Scientist: Which surface of the YolD-like protein does this nanobody cover? These are the sequences, each numbered sequentially rather than by an antibody scheme.

Target: MENQSWGTPKIEGRGMVKWQPFASLPEQFIGISEMINDLNKVPKPIVSEDMWEQIERGLIHSMQTHEEILISYYRDGLIHDMYINVQHIEPMLKTIYCTDAFGLNTEFKFDELINMY

Starting binder: EVQLVESGGGLVQAGGSLRLSCAASGSLGILNVMGWYRQAPGKQRVVVASITRGGSTSYSNSVKGRFTISRDNAKNTVYLQMNSLKPEDTAVYYCWLLRLFPTDYWGQGTQVTVSS

Colleague: A largely helical patch. The binder's CDR3 lies against target W52, I55, L59 and F110, with salt bridges from binder R99 to target E49 and binder D104 to target K94. CDR1 meets target E56, I60 and P91. All structures and outcomes here are computed, not measured.

Scientist: What's the binding verdict on the first trial, P102V in CDR3?

Colleague: Unfavorable: weaker predicted binding. The proline rests on target W52, whereas the valine variant has no reliable pose. Proline's ring may help hold the loop in shape. The starting design remains the incumbent, our best so far.

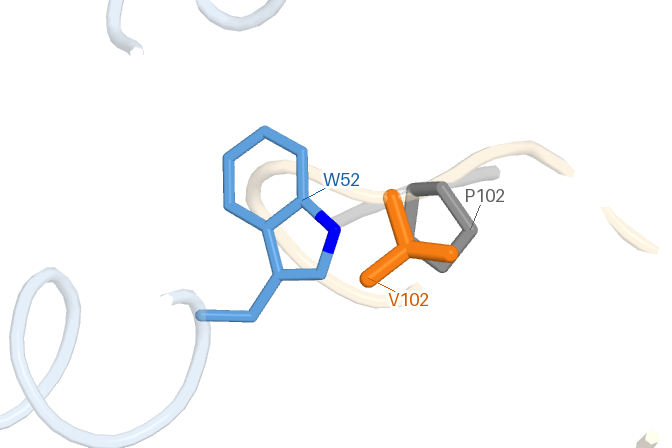
P102V beside target W52, with the old side chain gray, the new one orange and target residues blue. Only one of the repeated predictions is pictured each time, with dashes for its possible hydrogen bonds; the text follows the consensus of the predictions, so the two can differ.

Scientist: Does neighboring F101A bind better or worse?

Colleague: Far better in the prediction, making it the incumbent. Phenylalanine touches target W52, I55, L59 and F110, and alanine only W52. But binder L100 now reaches W52 and L59, so removing the ring may let the loop settle. That apparently outweighs losing the I89 contacts and binder L31's hydrogen bond to target E56.

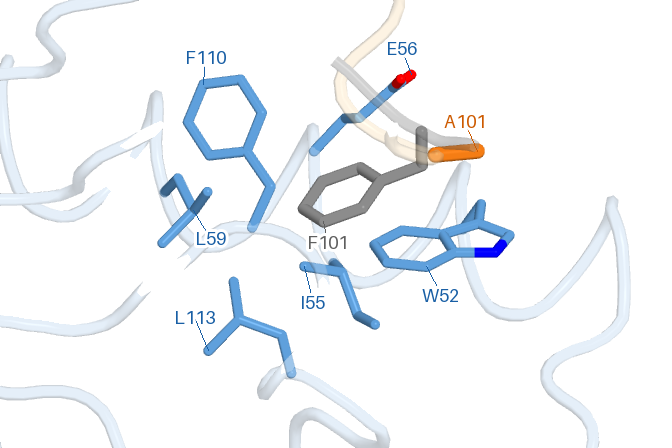
F101A with target W52, I55, L59 and F110.

Scientist: Does L100F, also in CDR3, compromise recognition?

Colleague: Yes, predicted recognition suffers, so leucine stays. The ring keeps leucine's contacts with target W52, E56, L59 and F110 and adds I55 and I96, while binder I30 loses target R57. These contacts don't readily explain the drop.

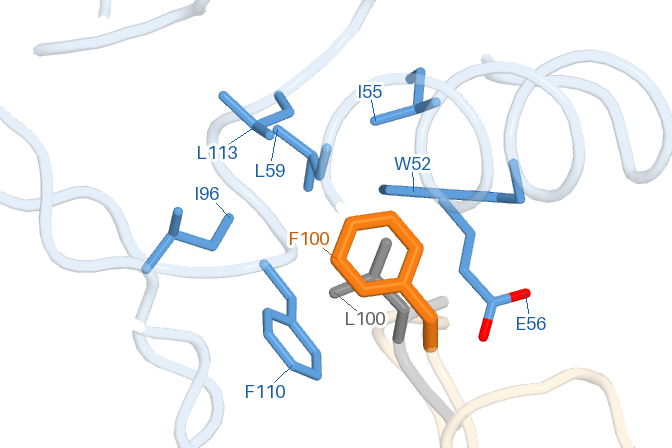
L100F with target W52, I55, L59, I96 and F110.

Scientist: Is it true that L28I in CDR1 binds more poorly?

Colleague: No, predicted binding is comparable. Neither side chain steadily touches the target, and although binder L31 regains its hydrogen bond to target E56, the incumbent stands.

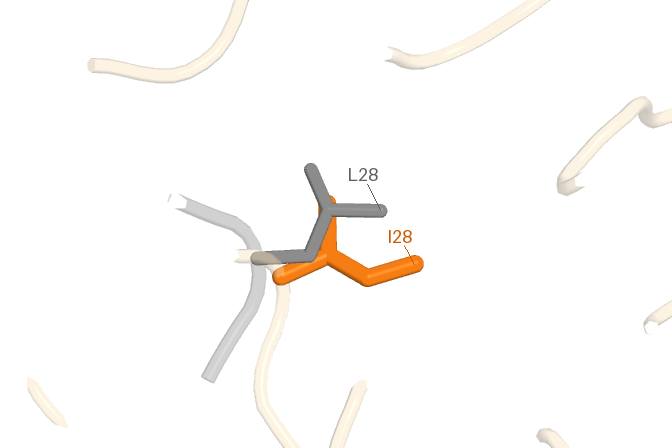
L28I, with no target residue near enough to draw.

Scientist: What's the verdict on S56T+A101F?

Colleague: Very unfavorable: much weaker predicted binding, so neither is kept. Binder S56, in CDR2, has no lasting target contact, A101 touches target W52, and the variant cannot be placed confidently. The returning ring is the likelier cause, given F101A, though threonine's effect isn't separated.

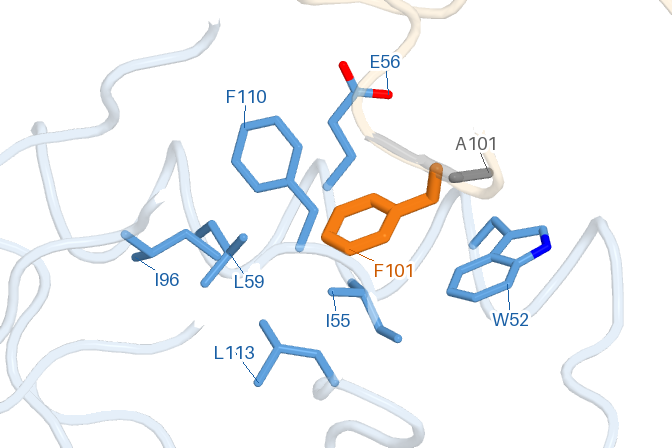
A101F with target W52, I55, L59 and F110.

Scientist: Would L98R in CDR3 bind better or worse?

Colleague: Better, as modelled, and it becomes the incumbent. Leucine lies against target P91, K94 and F110. Arginine still touches K94 and hydrogen-bonds to the backbone of P91 and M92. Those bonds plausibly outweigh placing a positive charge beside K94 and losing binder D104's salt bridge to it.

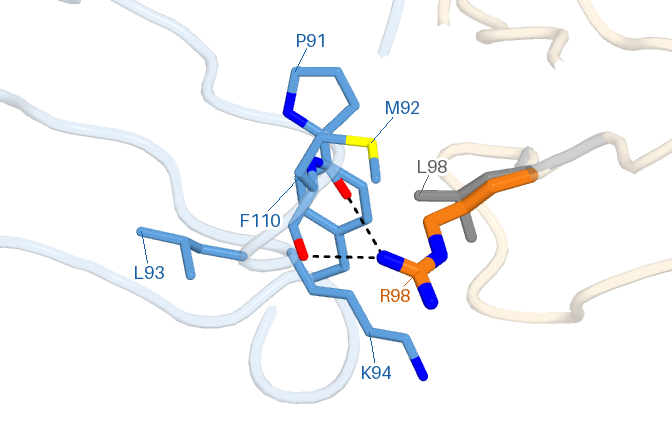
L98R with target P91, M92, K94 and F110.

Scientist: Does I30R in CDR1 compromise recognition?

Colleague: Yes, severely in the prediction, and isoleucine stays. The backbone hydrogen bond to target E56 survives, but packing moves from E56 and R57 to I60. A long, positive side chain may be unwelcome so near R57.

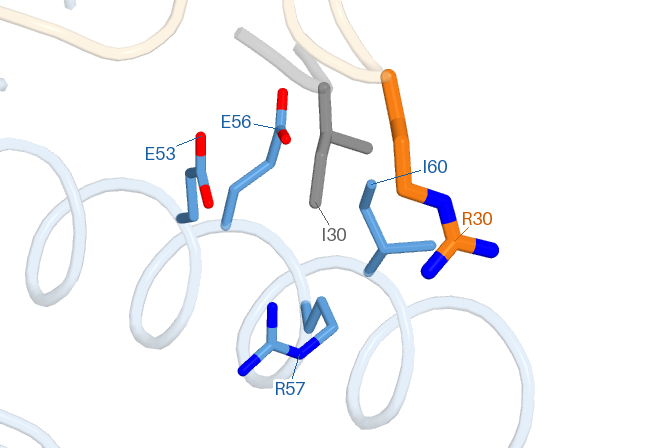
I30R with target E56, R57 and I60.

Scientist: With R98 in place, is it true that L100F binds more poorly?

Colleague: No, computed binding is comparable this time. The ring adds target I55 to leucine's contacts without evident benefit, and the incumbent is unchanged.

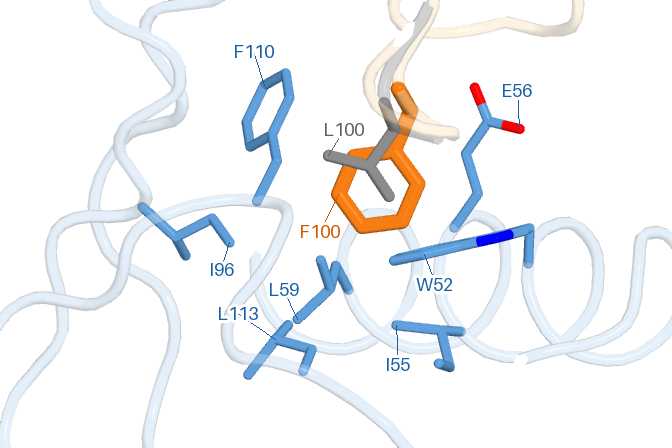
L100F with target W52, I55, L59 and F110.

Scientist: What's the verdict on R98E?

Colleague: Favorable: stronger predicted binding, and a new incumbent. Glutamate gives up arginine's backbone hydrogen bonds but forms a salt bridge with target K94, probably turning repulsion into attraction. Binder V33 and T52 also gain target M92, while binder I30 stops packing against target E56 and R57.

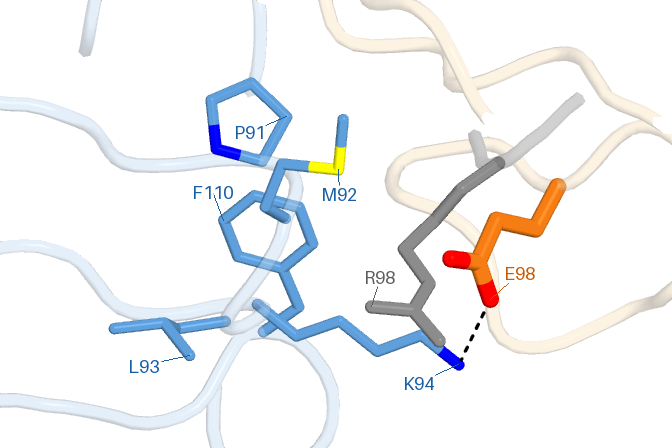
R98E with target P91, M92 and K94.

Scientist: Alongside E98, is L100F better or worse?

Colleague: Neither; the prediction is about the same, so leucine remains. Here it already reaches target W52, I55, E56 and F110, and the ring adds only L59.

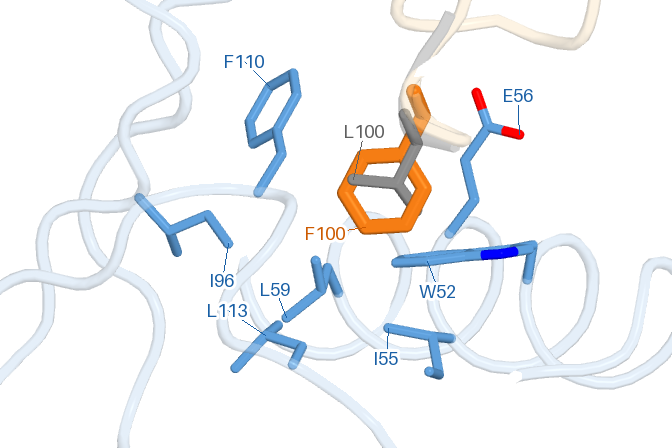
L100F with target W52, I55, E56, L59 and F110.

Scientist: Does S58N in CDR2 compromise recognition?

Colleague: No, predicted recognition is unaffected. Both small polar residues lie against target M92, and asparagine finds no new partner. Serine stays.

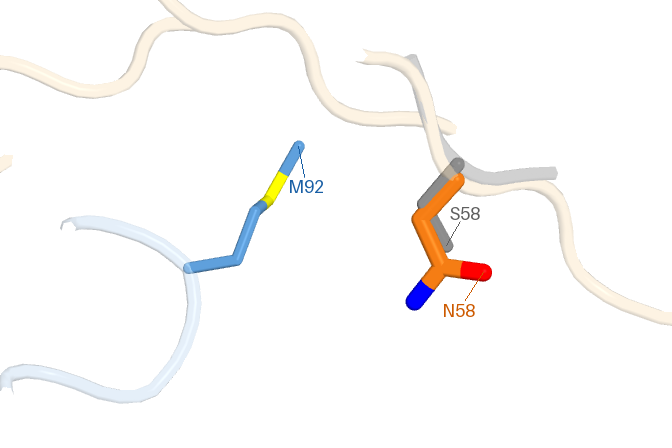
S58N beside target M92.

Scientist: Am I right to suspect that L31H+T57Q binds more poorly?

Colleague: Yes, far more poorly in the model, so both are dropped. In CDR1, histidine keeps the backbone hydrogen bond to target E56 but loses leucine's packing on E56 and I89. In CDR2, threonine grazes target M92, while glutamine has no stable contact. The binder shifts, and its V33 leaves target P91 and M92. Losing leucine's hydrophobic fit is a plausible cause, but neither change is tested alone.

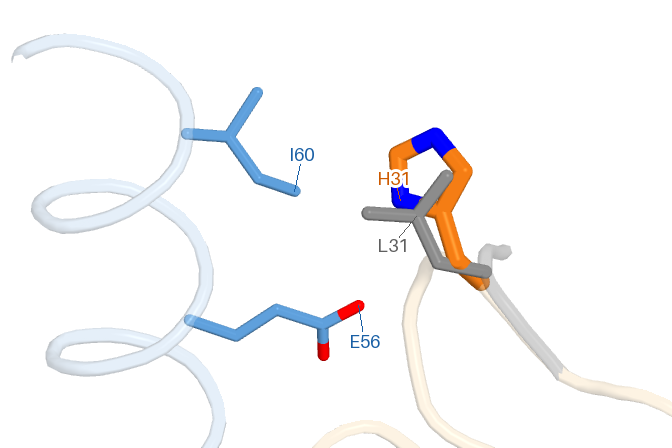
L31H with target E56 and I60, the old binder overlaid on the new pose.

Scientist: What's the verdict on S58N+L100F?

Colleague: Indifferent: no real difference in predicted binding, as with each separately. Asparagine keeps target M92, the ring adds L59, and binder L31 gains target P91 and F110. The incumbent holds.

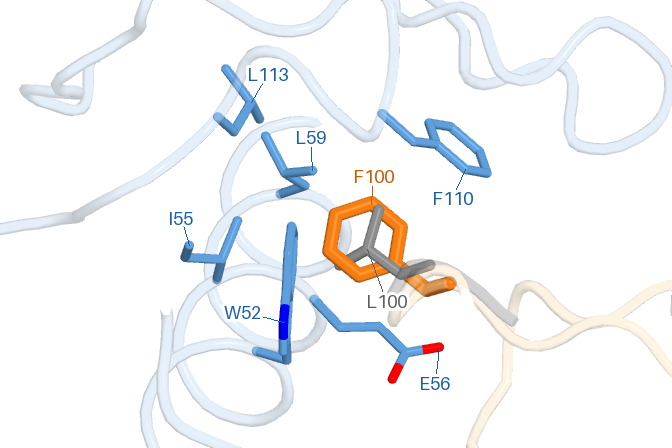
L100F with target W52, I55, L59 and F110.

Scientist: Would I30L bind better or worse?

Colleague: Neither, by the prediction, so isoleucine stays. Both hydrophobic isomers touch target I60 and keep the backbone hydrogen bond to E56.

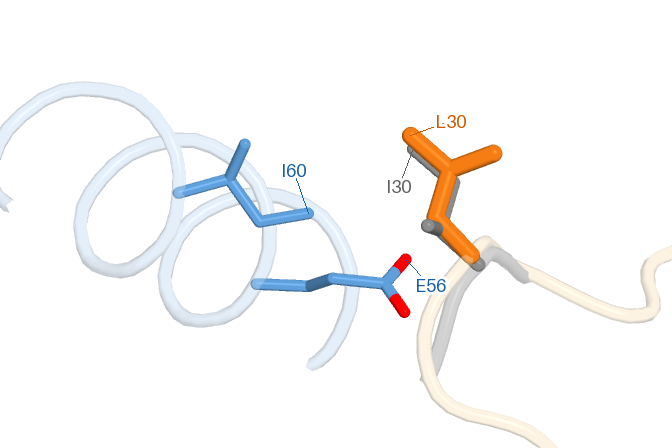
I30L with target E56 and I60.

Scientist: Does E98D+L100F compromise recognition?

Colleague: No, predicted recognition improves, and both enter the incumbent. Aspartate keeps the salt bridge to target K94, the ring adds L59, and binder R99 gains a backbone hydrogen bond to K94. The shorter acid may draw the loop closer. L100F alone makes no difference on this background, but E98D is untested alone, so the gain could need both.

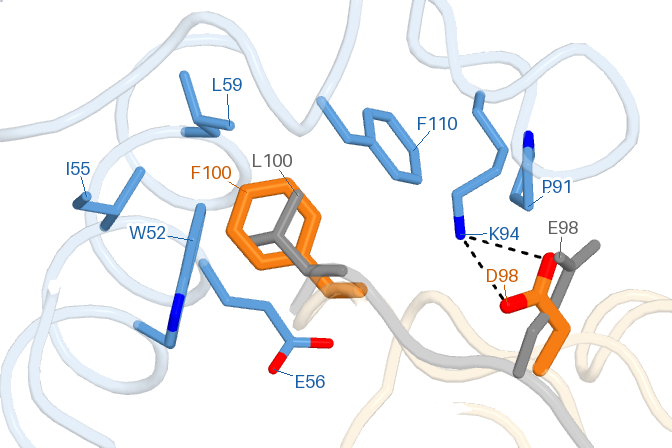
E98D+L100F with target W52, L59, K94 and F110.

Scientist: Is it true that I30L now binds more poorly?

Colleague: No, modelled binding is again comparable. Leucine preserves the same contacts with target E56 and I60, and the incumbent keeps isoleucine.

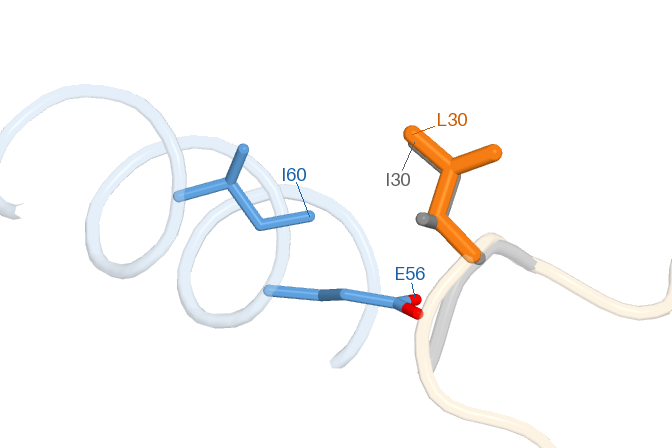
I30L beside target E56 and I60.

Scientist: Which design is best overall?

Colleague: The one carrying L98D+L100F+F101A relative to the start. Its predicted binding is far better, and its interface is confidently modelled.

Final binder: EVQLVESGGGLVQAGGSLRLSCAASGSLGILNVMGWYRQAPGKQRVVVASITRGGSTSYSNSVKGRFTISRDNAKNTVYLQMNSLKPEDTAVYYCWLDRFAPTDYWGQGTQVTVSS

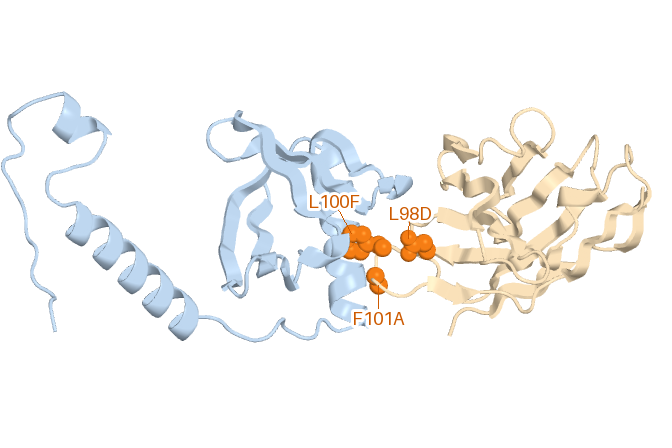
The final complex, with the target pale blue, the binder pale orange and side chains differing from the start as orange spheres.

Scientist: So what does this target want from a binder?

Colleague: In CDR3, the predictions favor an acid at binder position 98 facing target K94, with R99 paired to target E49. Position 100 supplies a hydrophobic side chain for the patch around target W52 and F110, though phenylalanine alone never beats leucine. Small A101 and rigid P102 follow, both against W52.

In CDR1, they favor isoleucine or leucine at 30 and probably leucine at 31, packing near target I60 while their backbones hydrogen-bond to E56. Binder V33, S50 and T52 cover target M92, although these positions are never varied.

They argue against a bulky ring at 101, valine at 102, arginine at 30 and the L31H+T57Q pair.